The target is the heat shock protein HSP20 from Syntrophoarchaeum, or possibly one domain of it: MVDLPEEVFTTPPRDPIVDLFLADGEIHVTCELLGVDEESIHVCVKERTLVIHATGGMDIHTREIWLPVPVETDEIKKHYKNGVLEIILKQRSS

The starting binder is a nanobody (VHH): QVQLQESGGGLVQAGGSLRLSCAASGQTSGLKAMGWFRQAPGKEREFVALIRLREGIRYYADSVQGRFTISRDNAETTVYLQMNSLKPEDTAVYYCAAADSPEPPYEDDYAYWGQGTQVTVSS

The site consists of β-strands and their adjoining loops. In the starting model, binder R58, Y60 and D62 form backbone hydrogen bonds along the target strand from V18 to L22, while binder I57, Y59 and E103 reach a second strand carrying target I65 and W66. Numbering is sequential along each chain and follows no antibody scheme. Every structure and outcome here reflects a computed picture of the interface rather than a laboratory measurement. Each mutant is made from, and compared with, the working design, meaning the best sequence so far.

The first mutant is Y59M, in CDR2, where the tyrosine rests against target L20 and hydrogen bonds to the backbone of target W66. It underperforms the starting design in silico by a wide margin. No reliable pose emerges, so the methionine's contacts are unknown. Losing both the rigid ring and its hydroxyl plausibly removes a link between the two target strands.

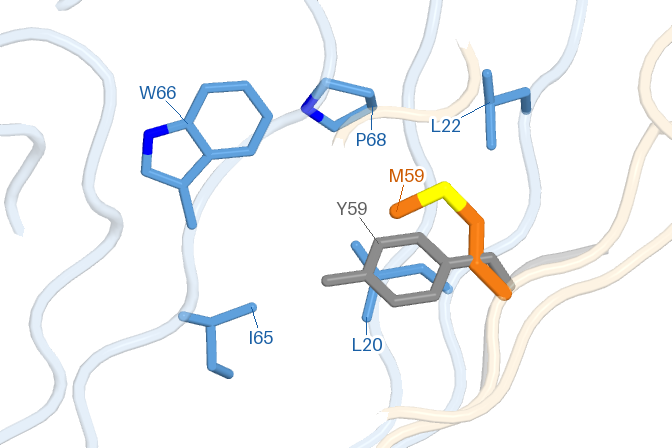
Y59M beside target L20, I65 and W66, with the old side chain gray, the new one orange and target residues blue. These views use one predicted model apiece and draw its polar contacts as dashes; the text follows the consensus of the predictions, so the two can differ.

The swap I57A shortens a CDR2 side chain that lies against target V18 and I65. This mutant falls far behind in silico and cannot be placed on the target with confidence. A lone methyl group is probably too small to cover the hydrophobic surface that isoleucine spans.

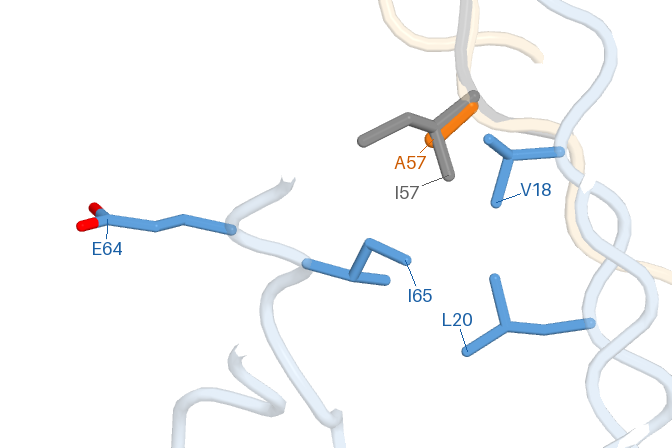
I57A laid onto the earlier design's pose, with target V18, L20, E64 and I65.

I57F puts an aromatic ring in place of the same isoleucine, next to target V18 and I65. It underperforms heavily, again without a dependable pose. Added hydrophobic bulk does not help, perhaps because a broad, flat ring cannot fit the space between the two chains.

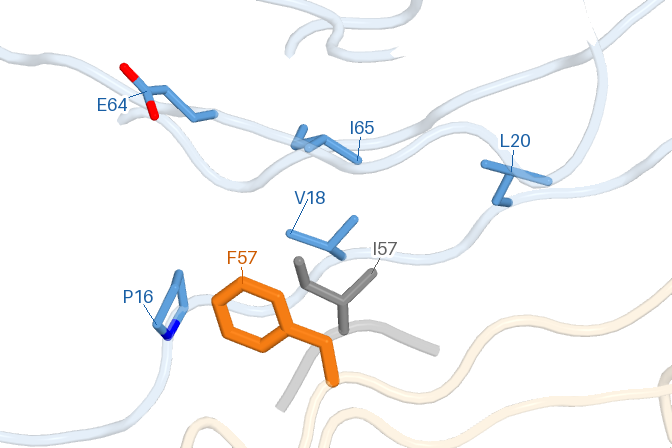
I57F shown with target V18, L20 and I65.

With I57L, the side chain that meets target V18 and I65 keeps its size but branches one carbon farther from the backbone. The computed result is far worse, and the binder's placement is uncertain. Together with the alanine and phenylalanine mutants, this suggests that shape matters here. Isoleucine branches at its β-carbon, which favors an extended backbone and may also give a closer fit.

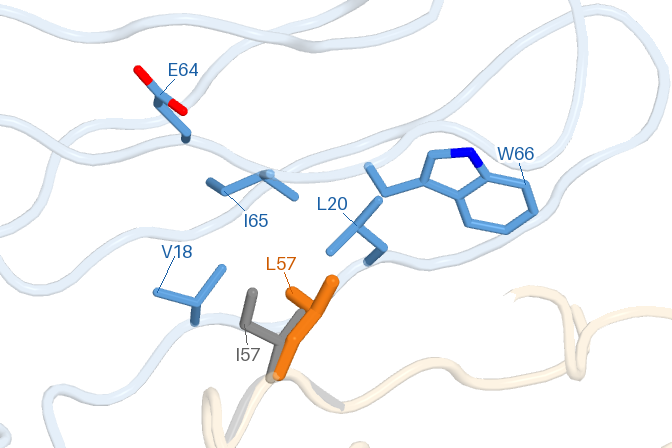
I57L superimposed on the earlier design's pose, near target V18, L20 and I65.

One position earlier in CDR2, G56H replaces a glycine that only grazes target V18. The mutant outperforms the starting sequence in silico and becomes the working design. H56 leans on target I17 and forms a backbone hydrogen bond with target V18. The pose also shifts: binder E55 gains a backbone hydrogen bond to target R63, binder F47 leaves target L22, and binder Y60 loses its contact with target F21 and its backbone bond to L22. Better pairing at the V18 end of the strand appears to outweigh the losses at the other end.

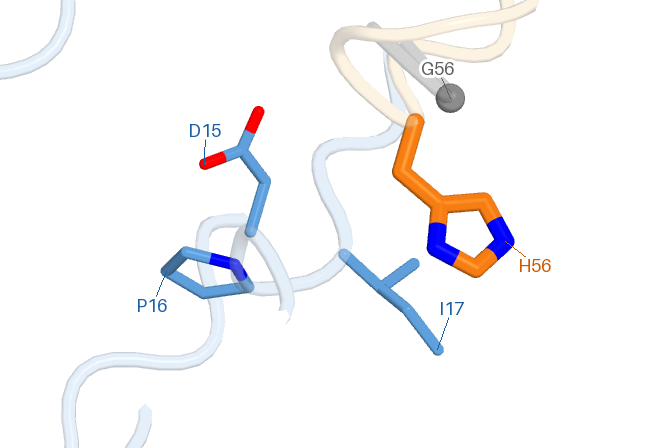
G56H alongside target D15, P16 and I17.

In CDR3, E107F replaces a glutamate that has no consistent contact with the target. It underperforms the working design, so E107 stays. The phenylalanine does settle against target L22 and P68, and these contacts do not explain the decline. An extra hydrophobic contact is no guarantee of a better prediction.

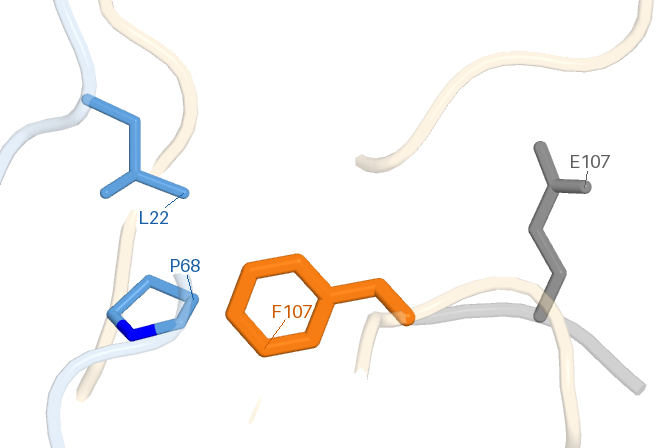
E107F with target L22 and P68.

E103P changes another CDR3 glutamate, this one lying against target W66. In silico it outperforms the working design by a large margin, and it is carried forward together with G56H. The proline only brushes W66, and binder D62 now sits near the similarly charged target D24, so direct contacts offer little explanation. Proline restricts the backbone and may hold CDR3 in a shape suited to the site, although removal of the glutamate's charge could also contribute.

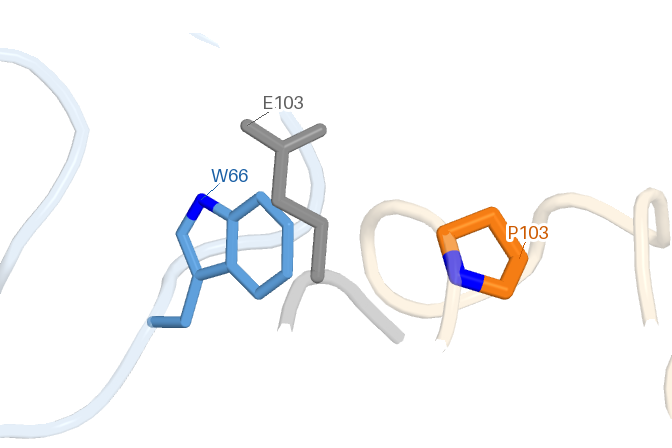
E103P next to target W66.

R58H alters the middle of the paired CDR2 strand, where arginine makes backbone hydrogen bonds with target V18 and L20 and lies along target D19 in a salt bridge. The mutant underperforms and is set aside. Histidine keeps the backbone bonds and still touches D19, now with a hydrogen bond, while binder H56 moves from target I17 to D15. A shorter, mostly neutral side chain is probably an incomplete substitute for a positive charge opposite the aspartate.

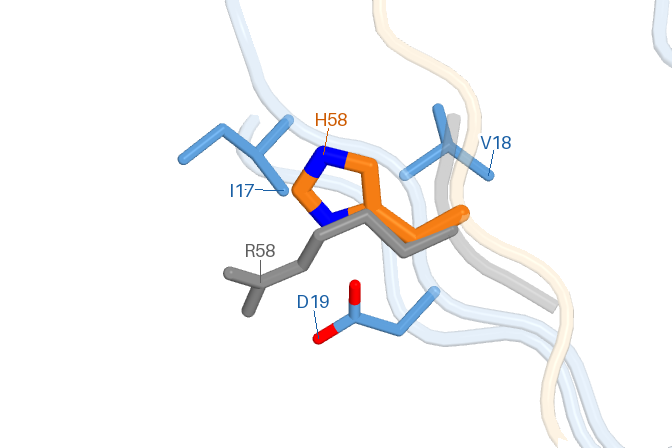
R58H with target I17, V18 and D19.

I57D introduces a negative charge where the binder's isoleucine meets target V18 and I65. The prediction is much worse than for the working design and offers no trustworthy pose. Burying a carboxylate against hydrophobic side chains is likely to be costly, and aspartate is also a poor strand former.

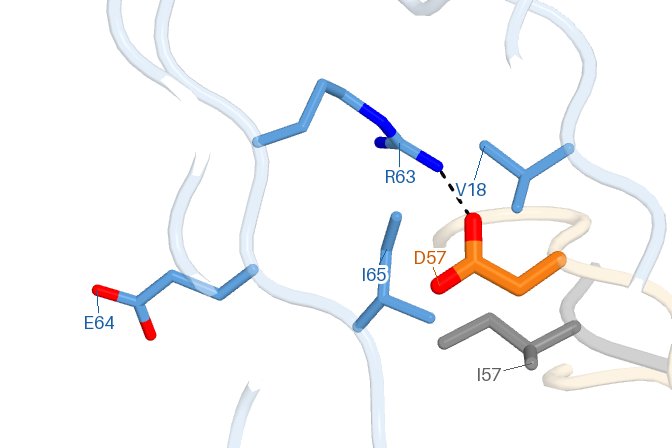
I57D among target V18, R63, E64 and I65.

The swap Y106R falls in CDR3. In the working design this tyrosine nestles against target L22 and P68 and hydrogen bonds to the L22 backbone. The mutant underperforms severely in silico. Arginine finds no stable contact with the target, and the neighboring binder P105 loses its contact with target W66. This nonpolar patch seems to suit a ring tipped with a hydroxyl much better than a flexible, charged chain.

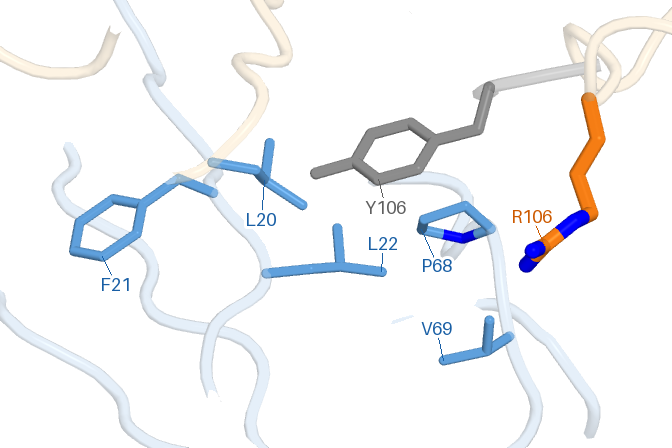
Y106R near target L20, F21, L22 and P68.

Y59H tries a smaller ring in place of the CDR2 tyrosine, which now contacts both target L20 and W66 and bonds to the W66 backbone. A large drop in computed performance follows. Histidine retains only the L20 contact, the pose moves, and binder Y106 loses its hydrogen bond to the backbone of target L22. Histidine can form hydrogen bonds, but it is probably too short to reach the partner that the tyrosine hydroxyl uses.

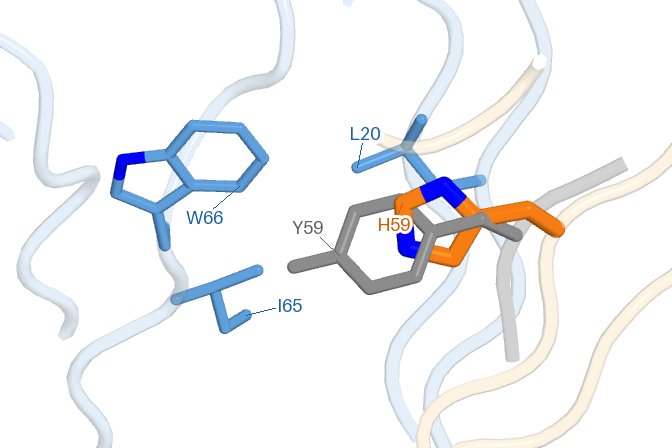
Y59H beside target L20, I65 and W66.

H56G restores the original glycine with P103 now present, removing a histidine that touches target I17 and pairs with the backbone of target V18. It strongly underperforms the working design. The glycine makes only glancing contact with V18, and binder E55 loses its backbone hydrogen bond to target R63. The benefit of histidine therefore persists after the CDR3 swap, possibly because glycine leaves this end of the strand too flexible.

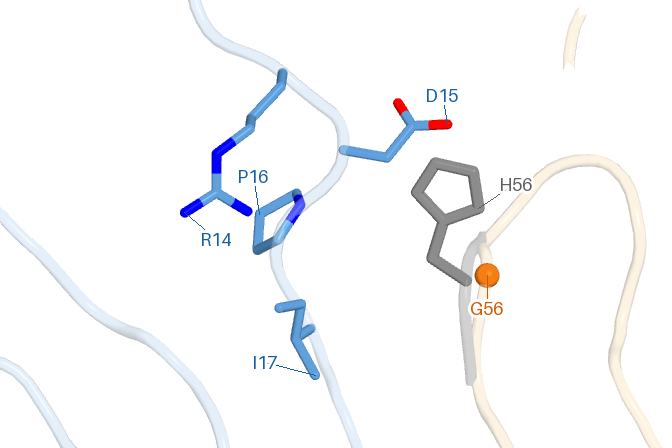
H56G with target R14, D15, P16 and I17.

Y59V substitutes a small, branched side chain for the tyrosine that links target L20 and W66. This mutant does far worse in silico. Valine touches target L20 and L22 but not W66. Elsewhere, binder R52 bonds to the W66 backbone, binder Y60 regains target F21 and its backbone bond to L22, and binder D62 moves away from target D24. However, binder H56 loses target I17 and binder P105 loses W66. The methionine, histidine and valine mutants all suggest that this position needs the reach of tyrosine's ring and hydroxyl.

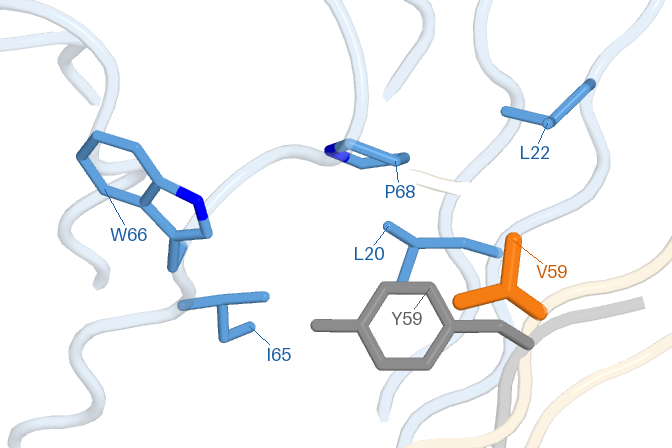
Y59V shown with target L20, L22, W66 and P68.

P104T exchanges a CDR3 proline that sits against target W66. It underperforms the working design by a wide margin. Threonine still contacts W66, binder Y59 gains target P68, and binder D62 is no longer close to target D24. Yet binder P105 comes off W66, and binder Y106 loses its hydrogen bond to the target L22 backbone. The proline's main role may thus be to position the residues that follow it.

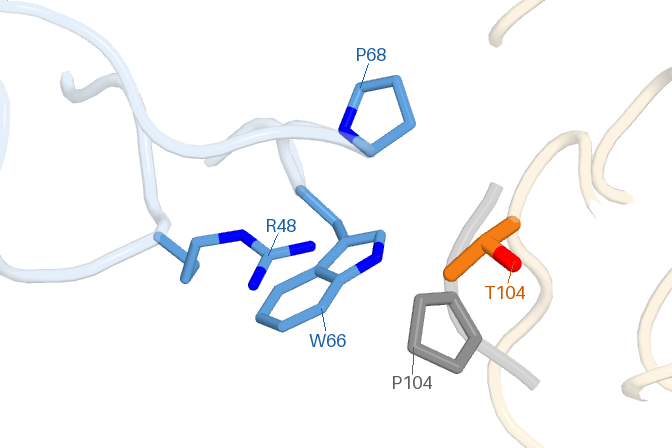
P104T near target R48, W66 and P68.

H56V places valine where the CDR2 histidine meets target I17 and bonds to the backbone of target V18. The computed outcome is much poorer. Valine merely skims target P16, I17, V18 and R63, without the backbone bond, although binder D62 does separate from target D24. Since glycine and valine both fall short, simply having a side chain seems insufficient, and histidine's flat, polar ring may fit this loop edge better.

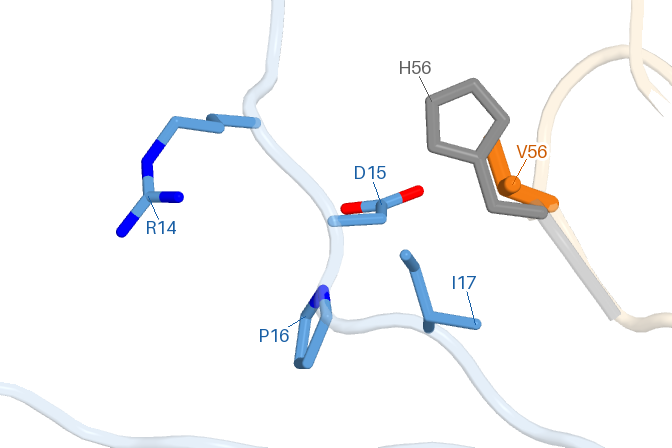
H56V alongside target R14, D15, P16 and I17.

I57F is tried again, now with H56 and P103 present and the isoleucine still seated on target V18 and I65. It underperforms greatly in silico and yields no reliable pose. The improvements elsewhere apparently do not make room for a ring at this position.

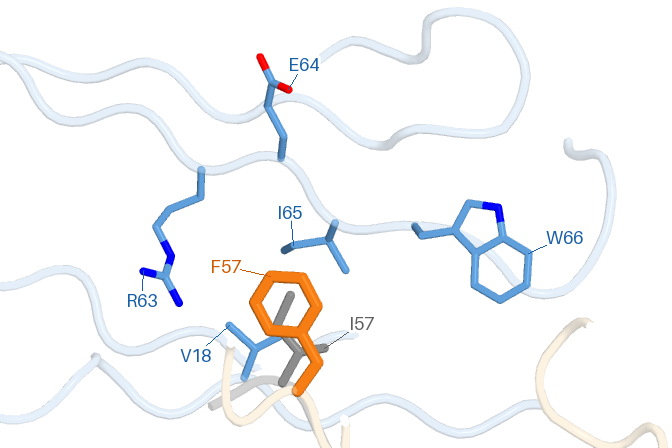
I57F with target V18, R63, I65 and W66.

R58L gives the binder a nonpolar side chain where arginine forms a salt bridge with target D19 and pairs with the backbone at target V18 and L20. The mutant lands far below the working design, and its position on the target is unresolved. The series is consistent with D19 needing a polar partner: arginine offers a charge, histidine a hydrogen bond, and leucine neither.

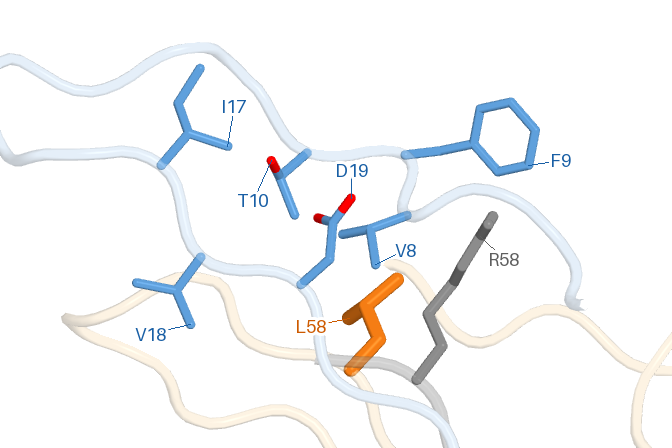
R58L shown with target residues including I17, V18 and D19.

R52G removes a CDR2 side chain that makes only slight contact with target W66. In silico, it underperforms by a large margin. Glycine has no lasting contact with the target, binder Y106 no longer rests against target L22, and binder D62 draws away from target D24. So slight a direct contact hardly explains the drop. Arginine may support the neighboring binder loops, or glycine may loosen CDR2.

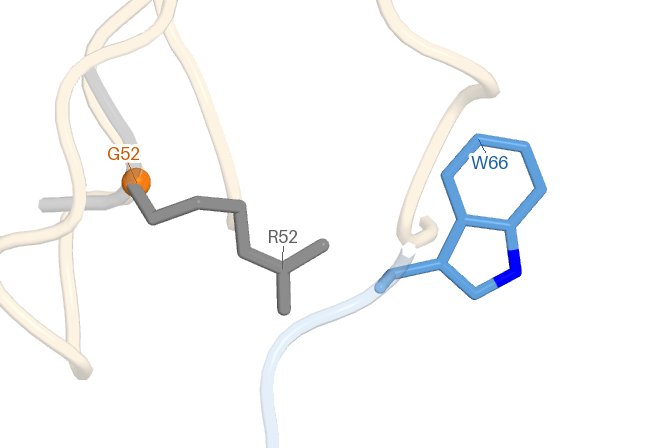
R52G next to target W66.

The best design overall is G56H+E103P, which far outperforms the starting nanobody in silico and has a confidently predicted interface: QVQLQESGGGLVQAGGSLRLSCAASGQTSGLKAMGWFRQAPGKEREFVALIRLREHIRYYADSVQGRFTISRDNAETTVYLQMNSLKPEDTAVYYCAAADSPPPPYEDDYAYWGQGTQVTVSS

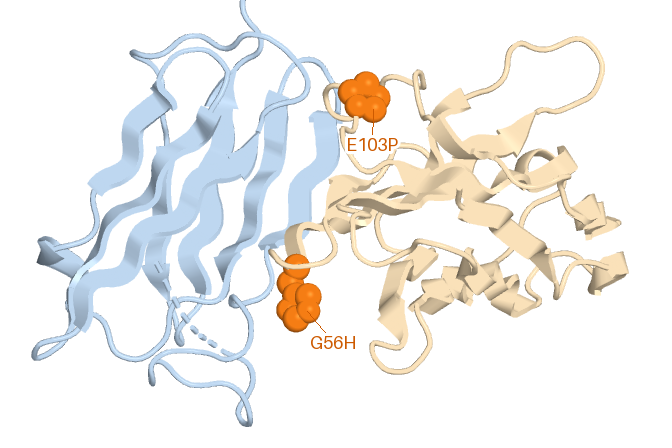
The whole final complex, with the target pale blue, the binder pale orange and the side chains changed by G56H+E103P as orange spheres.

The predictions favor a binder that pairs its backbone with the target strand at V18 and L20 and carries closely fitted side chains along that pairing. Histidine is preferred at binder position 56, against target I17, and β-branched isoleucine at 57, against target V18 and I65. Position 58 does best with arginine opposite target D19, and 59 with a tyrosine that spans target L20 and W66. Binder E55, Y60, D62 and Q65 add modelled contacts with target R63, D19, A23 and F21, respectively, but no swap tests them or directly probes the like charges of binder D62 and target D24.

In CDR3, the predictions favor a proline-rich loop covering target W66, L67 and P68. Binder P103 probably shapes the loop, P104 and P105 lie against the tryptophan, and Y106 joins nonpolar contact at target L22 and P68 to a hydrogen bond with the L22 backbone. The swaps to avoid are those that alter the size, branching or charge of binder I57, remove the charge of R58, replace Y59, Y106 or P104, or put glycine at 52, glycine or valine at 56, or phenylalanine at 107. In these models, the target appears to reward exact shape and well-supported loops more than added hydrophobic contact.